# Side-chain swaps in a nanobody against a Pantoea CdiA-CT protein

The target is a bacterial CdiA-CT RNAse A domain-containing protein from Pantoea.

Target sequence: MARPPNAISSFTNIDMAEKSVSDAIKVNKEWIKIWAASRPGHNLNIKYDTGKAIGYSLFRGSQKLTPATKVKVVLKYELYNGKPYYILTAFPEV

Starting nanobody, numbered sequentially along the chain: DVQLVESGGGLVHPGGSLRLSCAASGRTSRVLIVGWFRQAPGKDREFVAAIHWKSDLTYYADSVQGRFTISRDNDKNSVYLQMNSLKPEDTAVYYCAAGRSVGDLDDEKWYSYWGRGTQVTVSS

Folding the sequences together gives this model.
């Protein structure tokens, strides 16, 4: 690890994680399609503001959890069984 | 090989409107995305809006959503930013930027070509 993270984040529960990730992909589906069509050598980070608390962040130096309403989803391009990408990771953001 | 020239900046009162233009020239056939960024004095340059060159798919920063509209006219190789309901915090140099790859829309590294910028000042 070249540098420790400024914050640690976690979803409130797996149901909120799954729904927020699914919604982020749905909202961004046309941008994902454009990105994937270029057969990219780079990941795509998509973002979606759910408008409600779906998780929290604990910033370095703080004892207080900050509610997070946004989700960030990292997609990796890899053509496999006709599918052009998969979700590499996802996490909430403030 | 792609040149971008911004115009339309100026001084406007709060609540006013301005329309910025970005004229693209050179080898534009492989441009995929055009965006606007802005930089206020003493601050980092920040993303404003982007549009896909071949379709009208758009993306906006939260701070301008609903107030600014990005559009394109491919016959004129131009992209526009209509800025309504302007606030003093919109004061910045606005830059047009273009890229031949689609990555994170708000990340400058995906935009290889940049204009010199146009000043927008929102003041009483």
């Amino acid at each position: 690890m070249a540098r420790p993270p400024n914050a640690i984040s976690s979803f409130t529960n797996i149901d909120m994680a799954e729904k927020s990730v699914s919604d982020a992909i749905k909202v961004n589906k046309e941008w994902i399609k454009i990105w994937a069509a270029s057969r990219p050598g780079h990941n795509l980070n998509i973002k979606y503001d759910t408008g409600k608390a779906i998780g929290y962040s604990l910033f370095r130096g703080s004892q207080k959890l900050t509610p997070a309403t946004k989700v960030k989803v990292v997609l990796k391009y890899e053509l496999y069984n006709g599918k052009p990408y998969y979700i590499l990771t996802a996490f909430p953001e403030v | 090989d792609v040149q971008l020239v911004e115009s339309g900046g100026g001084l406007v009162h709060p609540g006013g409107s301005l329309r910025l233009s970005c004229a693209a020239s050179g080898r534009t056939s492989r441009v995929l995305i055009v965006g606007w960024f802005r930089q206020a004095p003493g601050k980092d340059r920040e993303f404003v809006a982007a549009i896909h060159w071949k379709s009208d798919l758009t993306y906006y920063a939260d701070s301008v959503q609903g107030r600014f509209t990005i559009s394109r006219d491919n016959d004129k190789n131009s992209v526009y930013l209509q800025m309504n309901s302007l606030k003093p915090e919109d004061t910045a140099v606005y830059y047009c930027a273009a890229g031949r790859s689609v990555g994170d829309l708000d990340d400058e590294k995906w935009y290889s070509y940049w204009g010199r910028g146009t000043q927008v000042t929102v003041s009483s």

All structures and binding outcomes described here come from computation, and none has been measured.

## D106R

Replacing the binder's D106, in CDR3, with arginine is predicted to impair binding severely. The aspartate forms a salt bridge with the target's K47, so the swap puts a positive charge where it would face another. Repulsion is the likely cause, although the variant cannot be placed reliably on the target. D106 stays.

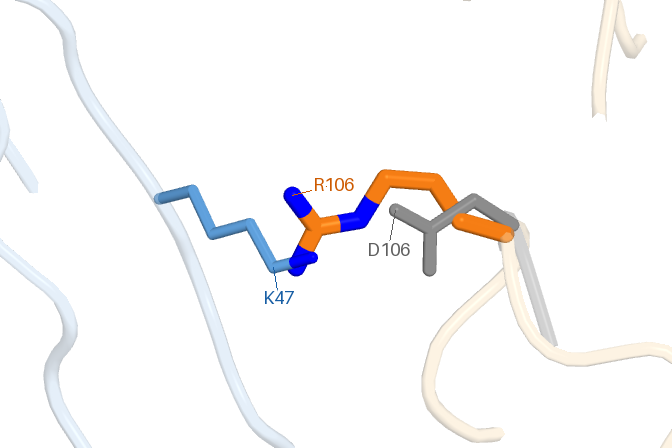
D106R is laid onto the earlier pose beside target K47, with the old side chain gray, the new one orange and the target's residues blue. Dashes in these pictures mark polar contacts in a single prediction; some don't hold up in repeat predictions, and the text doesn't count them.

## L57V

The CDR2 swap L57V is predicted to be tolerated, ranking about level with the starting design. Leucine rests against E30 and W31 on a target helix, and valine keeps both contacts while also touching I34. Either aliphatic side chain seems adequate, and leucine is retained.

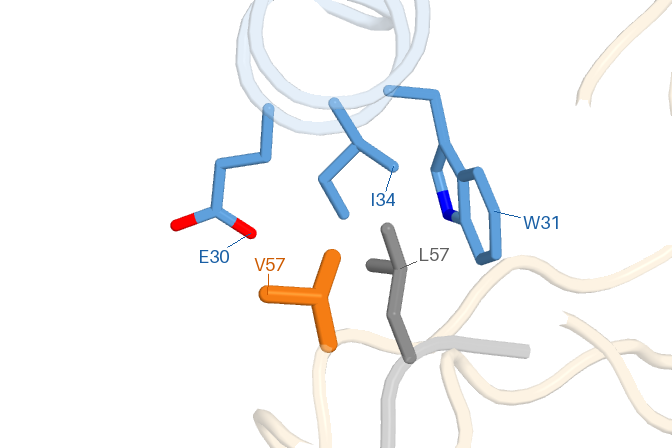
L57V is shown with target E30, W31 and I34.

## G103L

With G103L in CDR3, the design ranks far lower than the start. Glycine only grazes the target's H42 and L44, but sparse contact need not mean spare room. Leucine may crowd the target or disfavor a backbone shape that glycine allows; with no dependable pose for the variant, both remain possible.

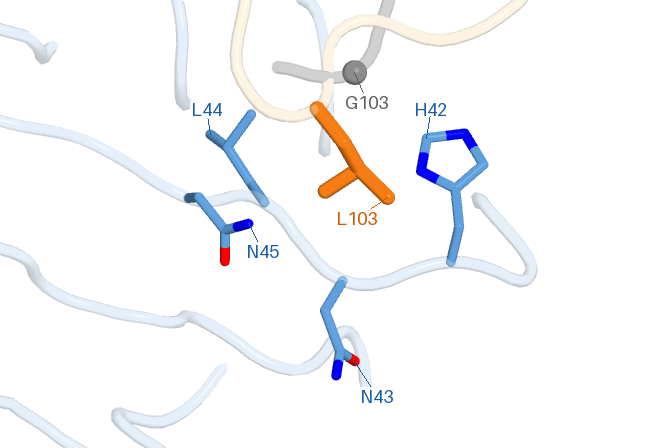
G103L is shown with target H42, N43, L44 and N45.

## W110E

W110E, also in CDR3, is computed to be unfavorable. The tryptophan lies against H42 in a target loop, offering a broad aromatic surface that glutamate cannot supply. Losing it plausibly explains the drop, though the variant's contacts are uncertain.

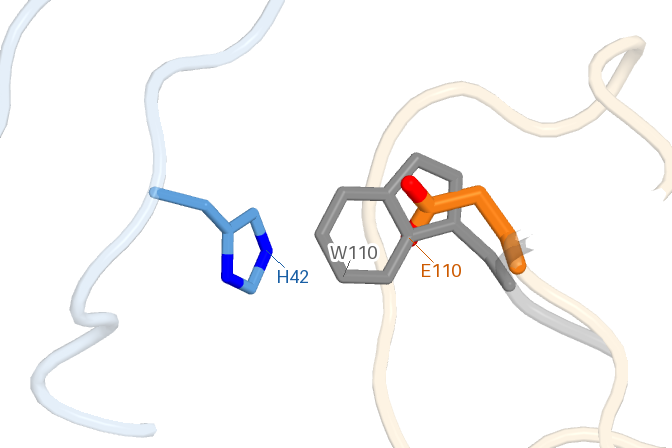
W110E is overlaid on the earlier pose next to target H42.

## V102S

The V102S design probably ranks lower than the start. This CDR3 valine sits against the target's I34 and W35, while its backbone forms a hydrogen bond with H42. Serine could in principle keep that bond, but its small polar side chain seems a poor partner for the hydrophobic pair. No reliable pose emerges, and valine stays.

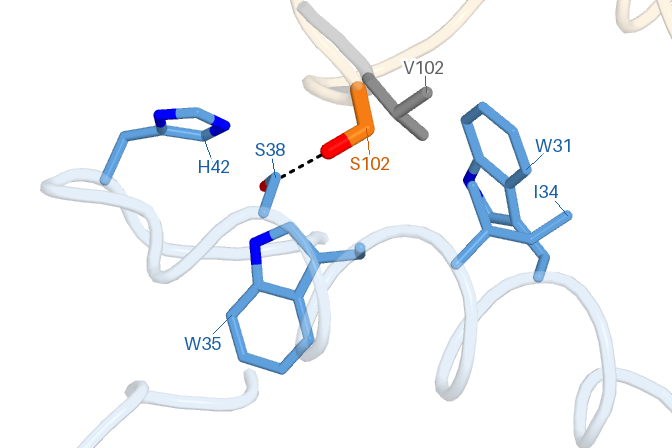
V102S is shown with target W31, I34, W35, S38 and H42.

## D104Y

Tyrosine in place of the binder's D104 is predicted to destabilize the complex. This CDR3 aspartate nestles against N45 on a target strand, making hydrogen bonds to both its backbone and its side chain. A bulky ring is unlikely to reproduce that close polar fit, although where the variant sits is unresolved.

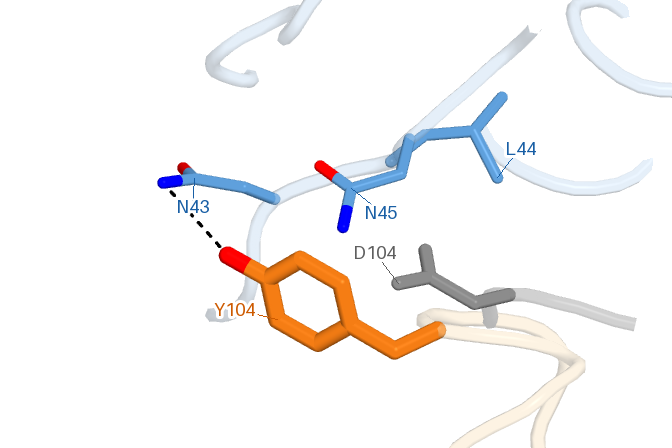
D104Y is shown with target N43, L44 and N45.

## D104R

At the same position, D104R is predicted to be highly damaging, and it too yields no trustworthy pose. Besides removing the aspartate that bonds to target N45, it brings a positive charge toward a surface bearing K47 and K72. That may be why arginine fares worse than tyrosine.

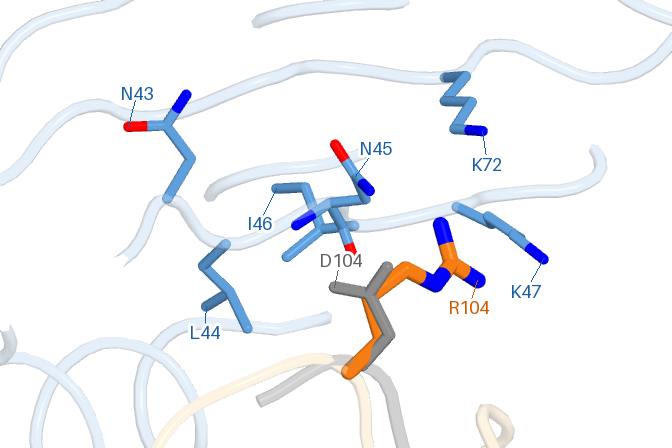
D104R is laid onto the earlier pose among target N43, L44, N45, I46, K47 and K72.

## H52S

The CDR2 swap H52S leaves the ranking essentially unchanged. Histidine touches the target's W31 and I34, whereas serine reaches only W31. The contact from this position to I34 therefore appears dispensable, but dropping it gains nothing and H52 is kept.

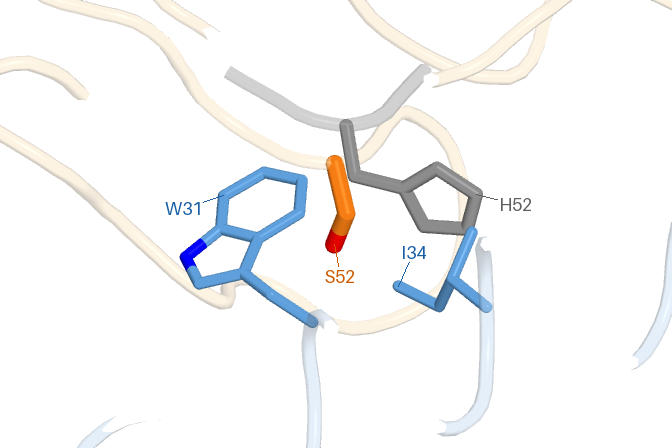
H52S is shown with target W31 and I34.

## H52Y

H52Y is predicted to impair binding. An aromatic ring might seem a natural partner for the target's W31 and I34, yet the variant has no well-defined placement. Since the smaller serine is tolerated, a reasonable inference is that tyrosine is too large for the space.

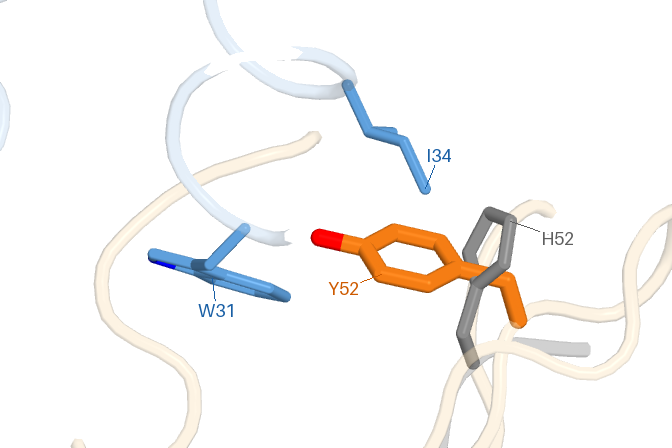
H52Y is shown with target W31 and I34.

## D104N

The D104N design ranks about the same as the start, which is still the best design so far. Asparagine stays against target N45 and bonds to its side chain, although the bond to its backbone disappears, as does the contact between binder V102 and target I34. In this background, size and hydrogen bonding seem to matter more than the negative charge.

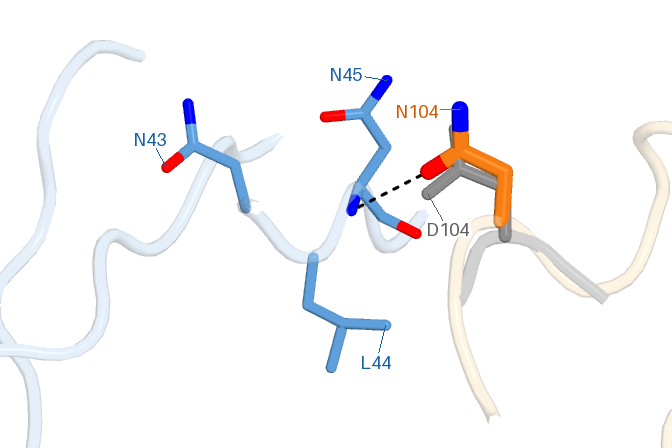
D104N is shown with target N43, L44 and N45.

## L105P

Proline in place of the CDR3 residue L105 is predicted to be neutral. Both side chains lean on the target's W31, suggesting that proline's nonpolar ring can stand in for leucine in this version of the loop. The swap is not carried forward.

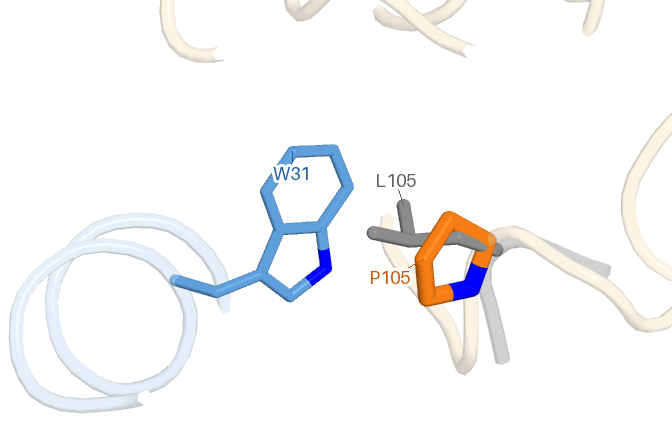
L105P is shown with target W31.

## D106E

D106E is predicted to improve binding greatly, and it gives the best design so far. Glutamate keeps the salt bridge to target K47 with a side chain one methylene longer. Elsewhere, binder L32 now meets target I34, and binder G103 forms a backbone-to-backbone hydrogen bond with target N45. In exchange, V102 loses its contact with I34 and D104 its bond to the N45 backbone.

The extra reach may let CDR3 settle more comfortably along the target strand while preserving the charge pair. Even a conservative swap can alter contacts well beyond its own position.

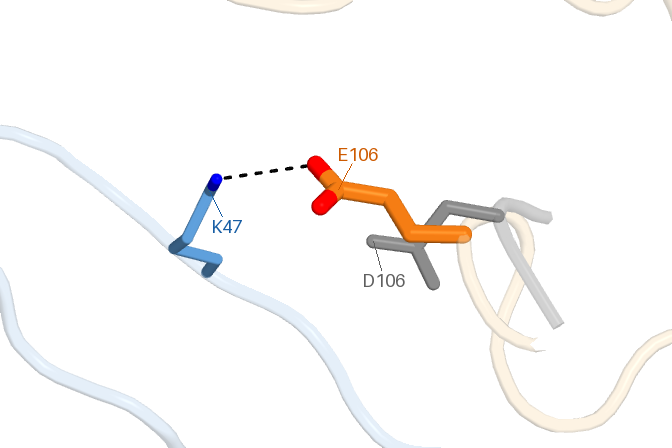
D106E is shown with target K47.

## I33V

Added to the D106E design, the CDR1 swap I33V ranks higher and is carried forward. Isoleucine and valine both contact the target's W31, so the contacts do not explain the gain. Perhaps the shorter side chain fits more easily against the ring.

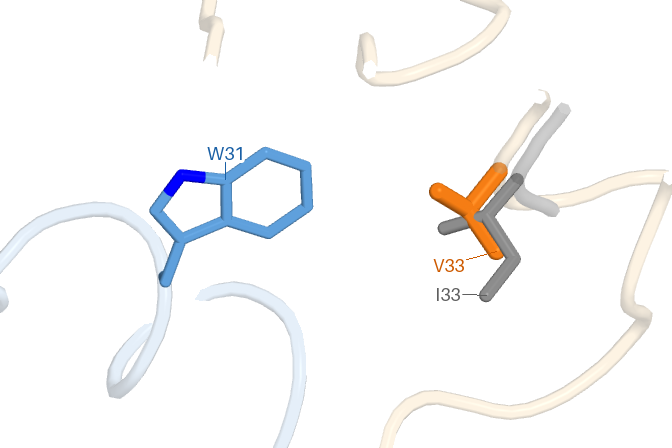
I33V is shown with target W31.

## D104S

Against the best design so far, now carrying D106E and I33V, D104S is computed to be strongly unfavorable. Here the aspartate contacts and hydrogen-bonds to target N45 and also forms a salt bridge with K72. Serine merely brushes N45. It is probably too short to maintain these interactions, and it has no charge to offer the lysine.

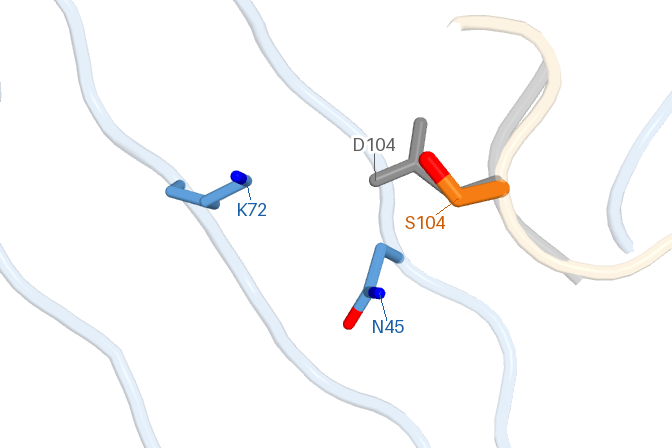
D104S is shown with target N45 and K72.

## W110E with D106E and I33V

In this background, W110E is predicted to destabilize the complex markedly. Glutamate finds no lasting partner to replace the tryptophan's contact with target H42. Binder E106 gains packing against K47, but in CDR1, L32 loses target I34 and V33 loses W31. These losses suggest that W110 helps set the position of the whole binder.

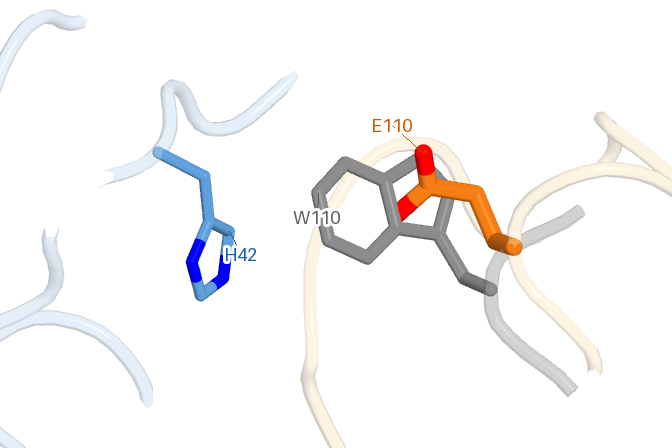
W110E is shown with target H42.

## S101K

The CDR3 swap S101K is predicted to be advantageous, and it joins D106E and I33V in the best design so far. Serine hardly reaches the target's H42, whereas lysine lies against it. No salt bridge appears for the new residue, so the benefit more likely comes from its long side chain than from its charge.

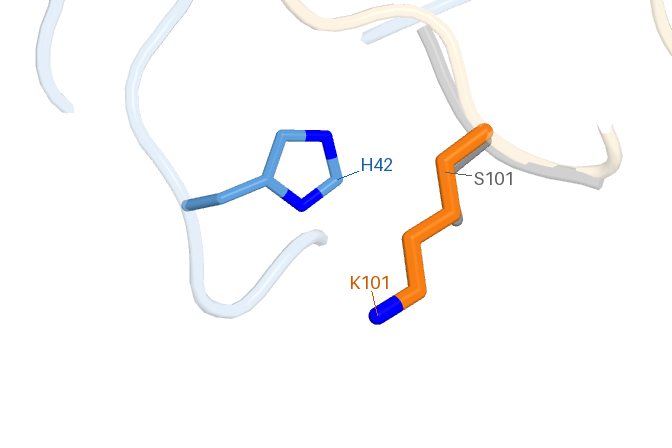
S101K is shown with target H42.

## W110F

The W110F design ranks lower than the best design so far. Phenylalanine still meets target H42, and binder Y59 even gains a contact with target K47. Keeping a contact does not guarantee keeping its quality: the smaller ring presumably covers the histidine less well than tryptophan does.

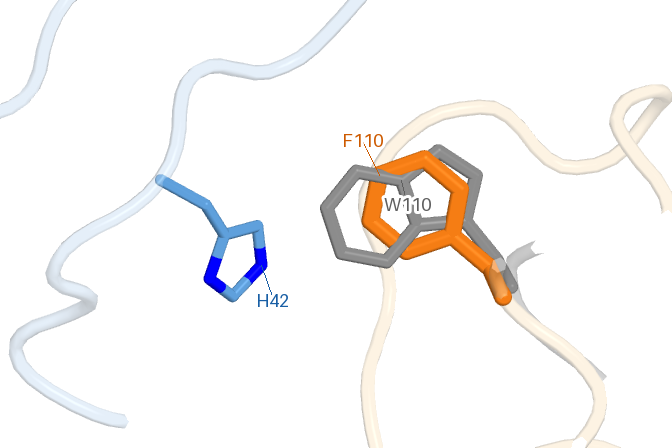
W110F is shown with target H42.

## L105P with D106E, I33V and S101K

This time L105P is predicted to impair binding. Proline touches target W31 as leucine does, but the surrounding contacts shift. Binder L57 and V102 gain contact with target I34, and the G103 backbone bonds to W31. Meanwhile, binder L32 leaves I34, H52 leaves W31, and T58 loses its backbone hydrogen bond to W31.

Proline's constrained backbone may disturb an arrangement that the starting design did not have. A swap tolerated in one background needs checking again in another.

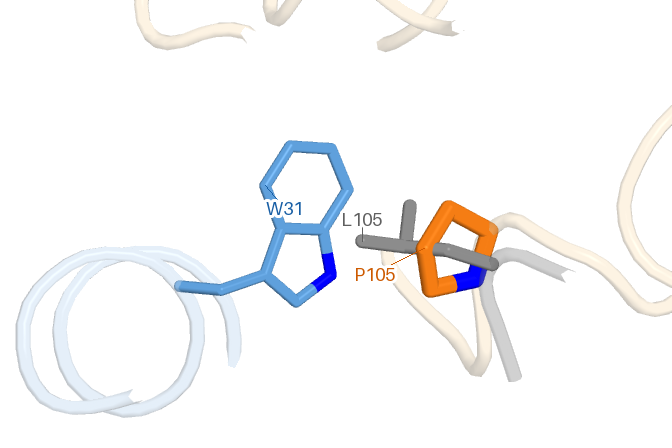
L105P is shown with target W31.

## W110E with D106E, I33V and S101K

With K101 present, W110E ranks far lower than the best design so far. Glutamate again gives up the contact with target H42 and makes no stable replacement. Although binder Y59 picks up target K47, L32 loses I34, V102 loses W35, and D104 loses its salt bridge to K72. A second binder residue beside H42 apparently does not make the tryptophan redundant.

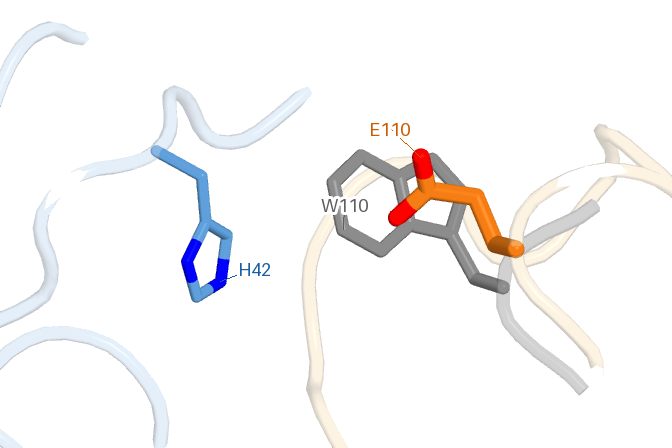
W110E is shown with target H42.

## The design with I33V, S101K and D106E

The best design overall combines I33V, S101K and D106E. It ranks far higher than the starting nanobody, and its interface is predicted with confidence.

Final sequence: DVQLVESGGGLVHPGGSLRLSCAASGRTSRVLVVGWFRQAPGKDREFVAAIHWKSDLTYYADSVQGRFTISRDNDKNSVYLQMNSLKPEDTAVYYCAAGRKVGDLEDEKWYSYWGRGTQVTVSS

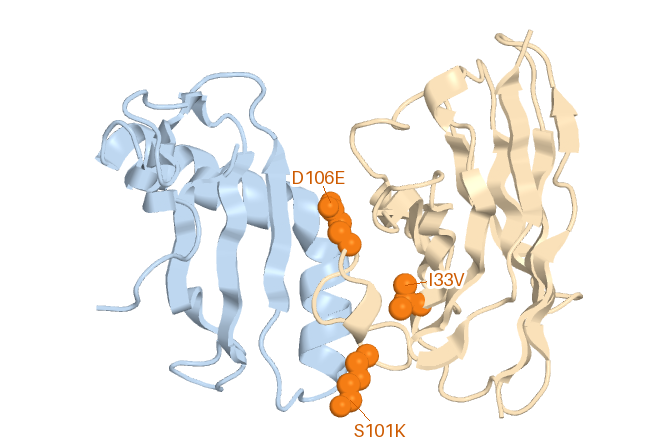
The final complex has the target in pale blue, the binder in pale orange, and the changed side chains V33, K101 and E106 as orange spheres.

## What this target wants from a binder

On the target's strands, the predictions favor acidic side chains of suitable length. Binder position 106 does best with glutamate facing K47. Position 104 suits aspartate, which contacts N45 and pairs with K72; asparagine is tolerated in the starting background, while serine, tyrosine and arginine are disfavored. Glycine is best left at 103, where the backbone bonds to N45. Arginine at either 104 or 106 carries a large predicted cost.

On the target's helix, the predictions favor mostly hydrophobic cover of W31, I34 and W35, supplied by binder L32, V33, H52, L57, Y59, V102 and L105. More bulk is not necessarily better: valine outranks isoleucine at 33, and position 52 accepts serine but not tyrosine. Serine at 102 is probably best avoided, and proline at 105 is unfavorable once the three retained swaps are present.

Around the target's H42, the predictions favor large side chains that can lie against the ring, with lysine at binder position 101 and tryptophan at 110. Phenylalanine is an incomplete substitute for that tryptophan, and glutamate there is predicted to impair binding in every background tried.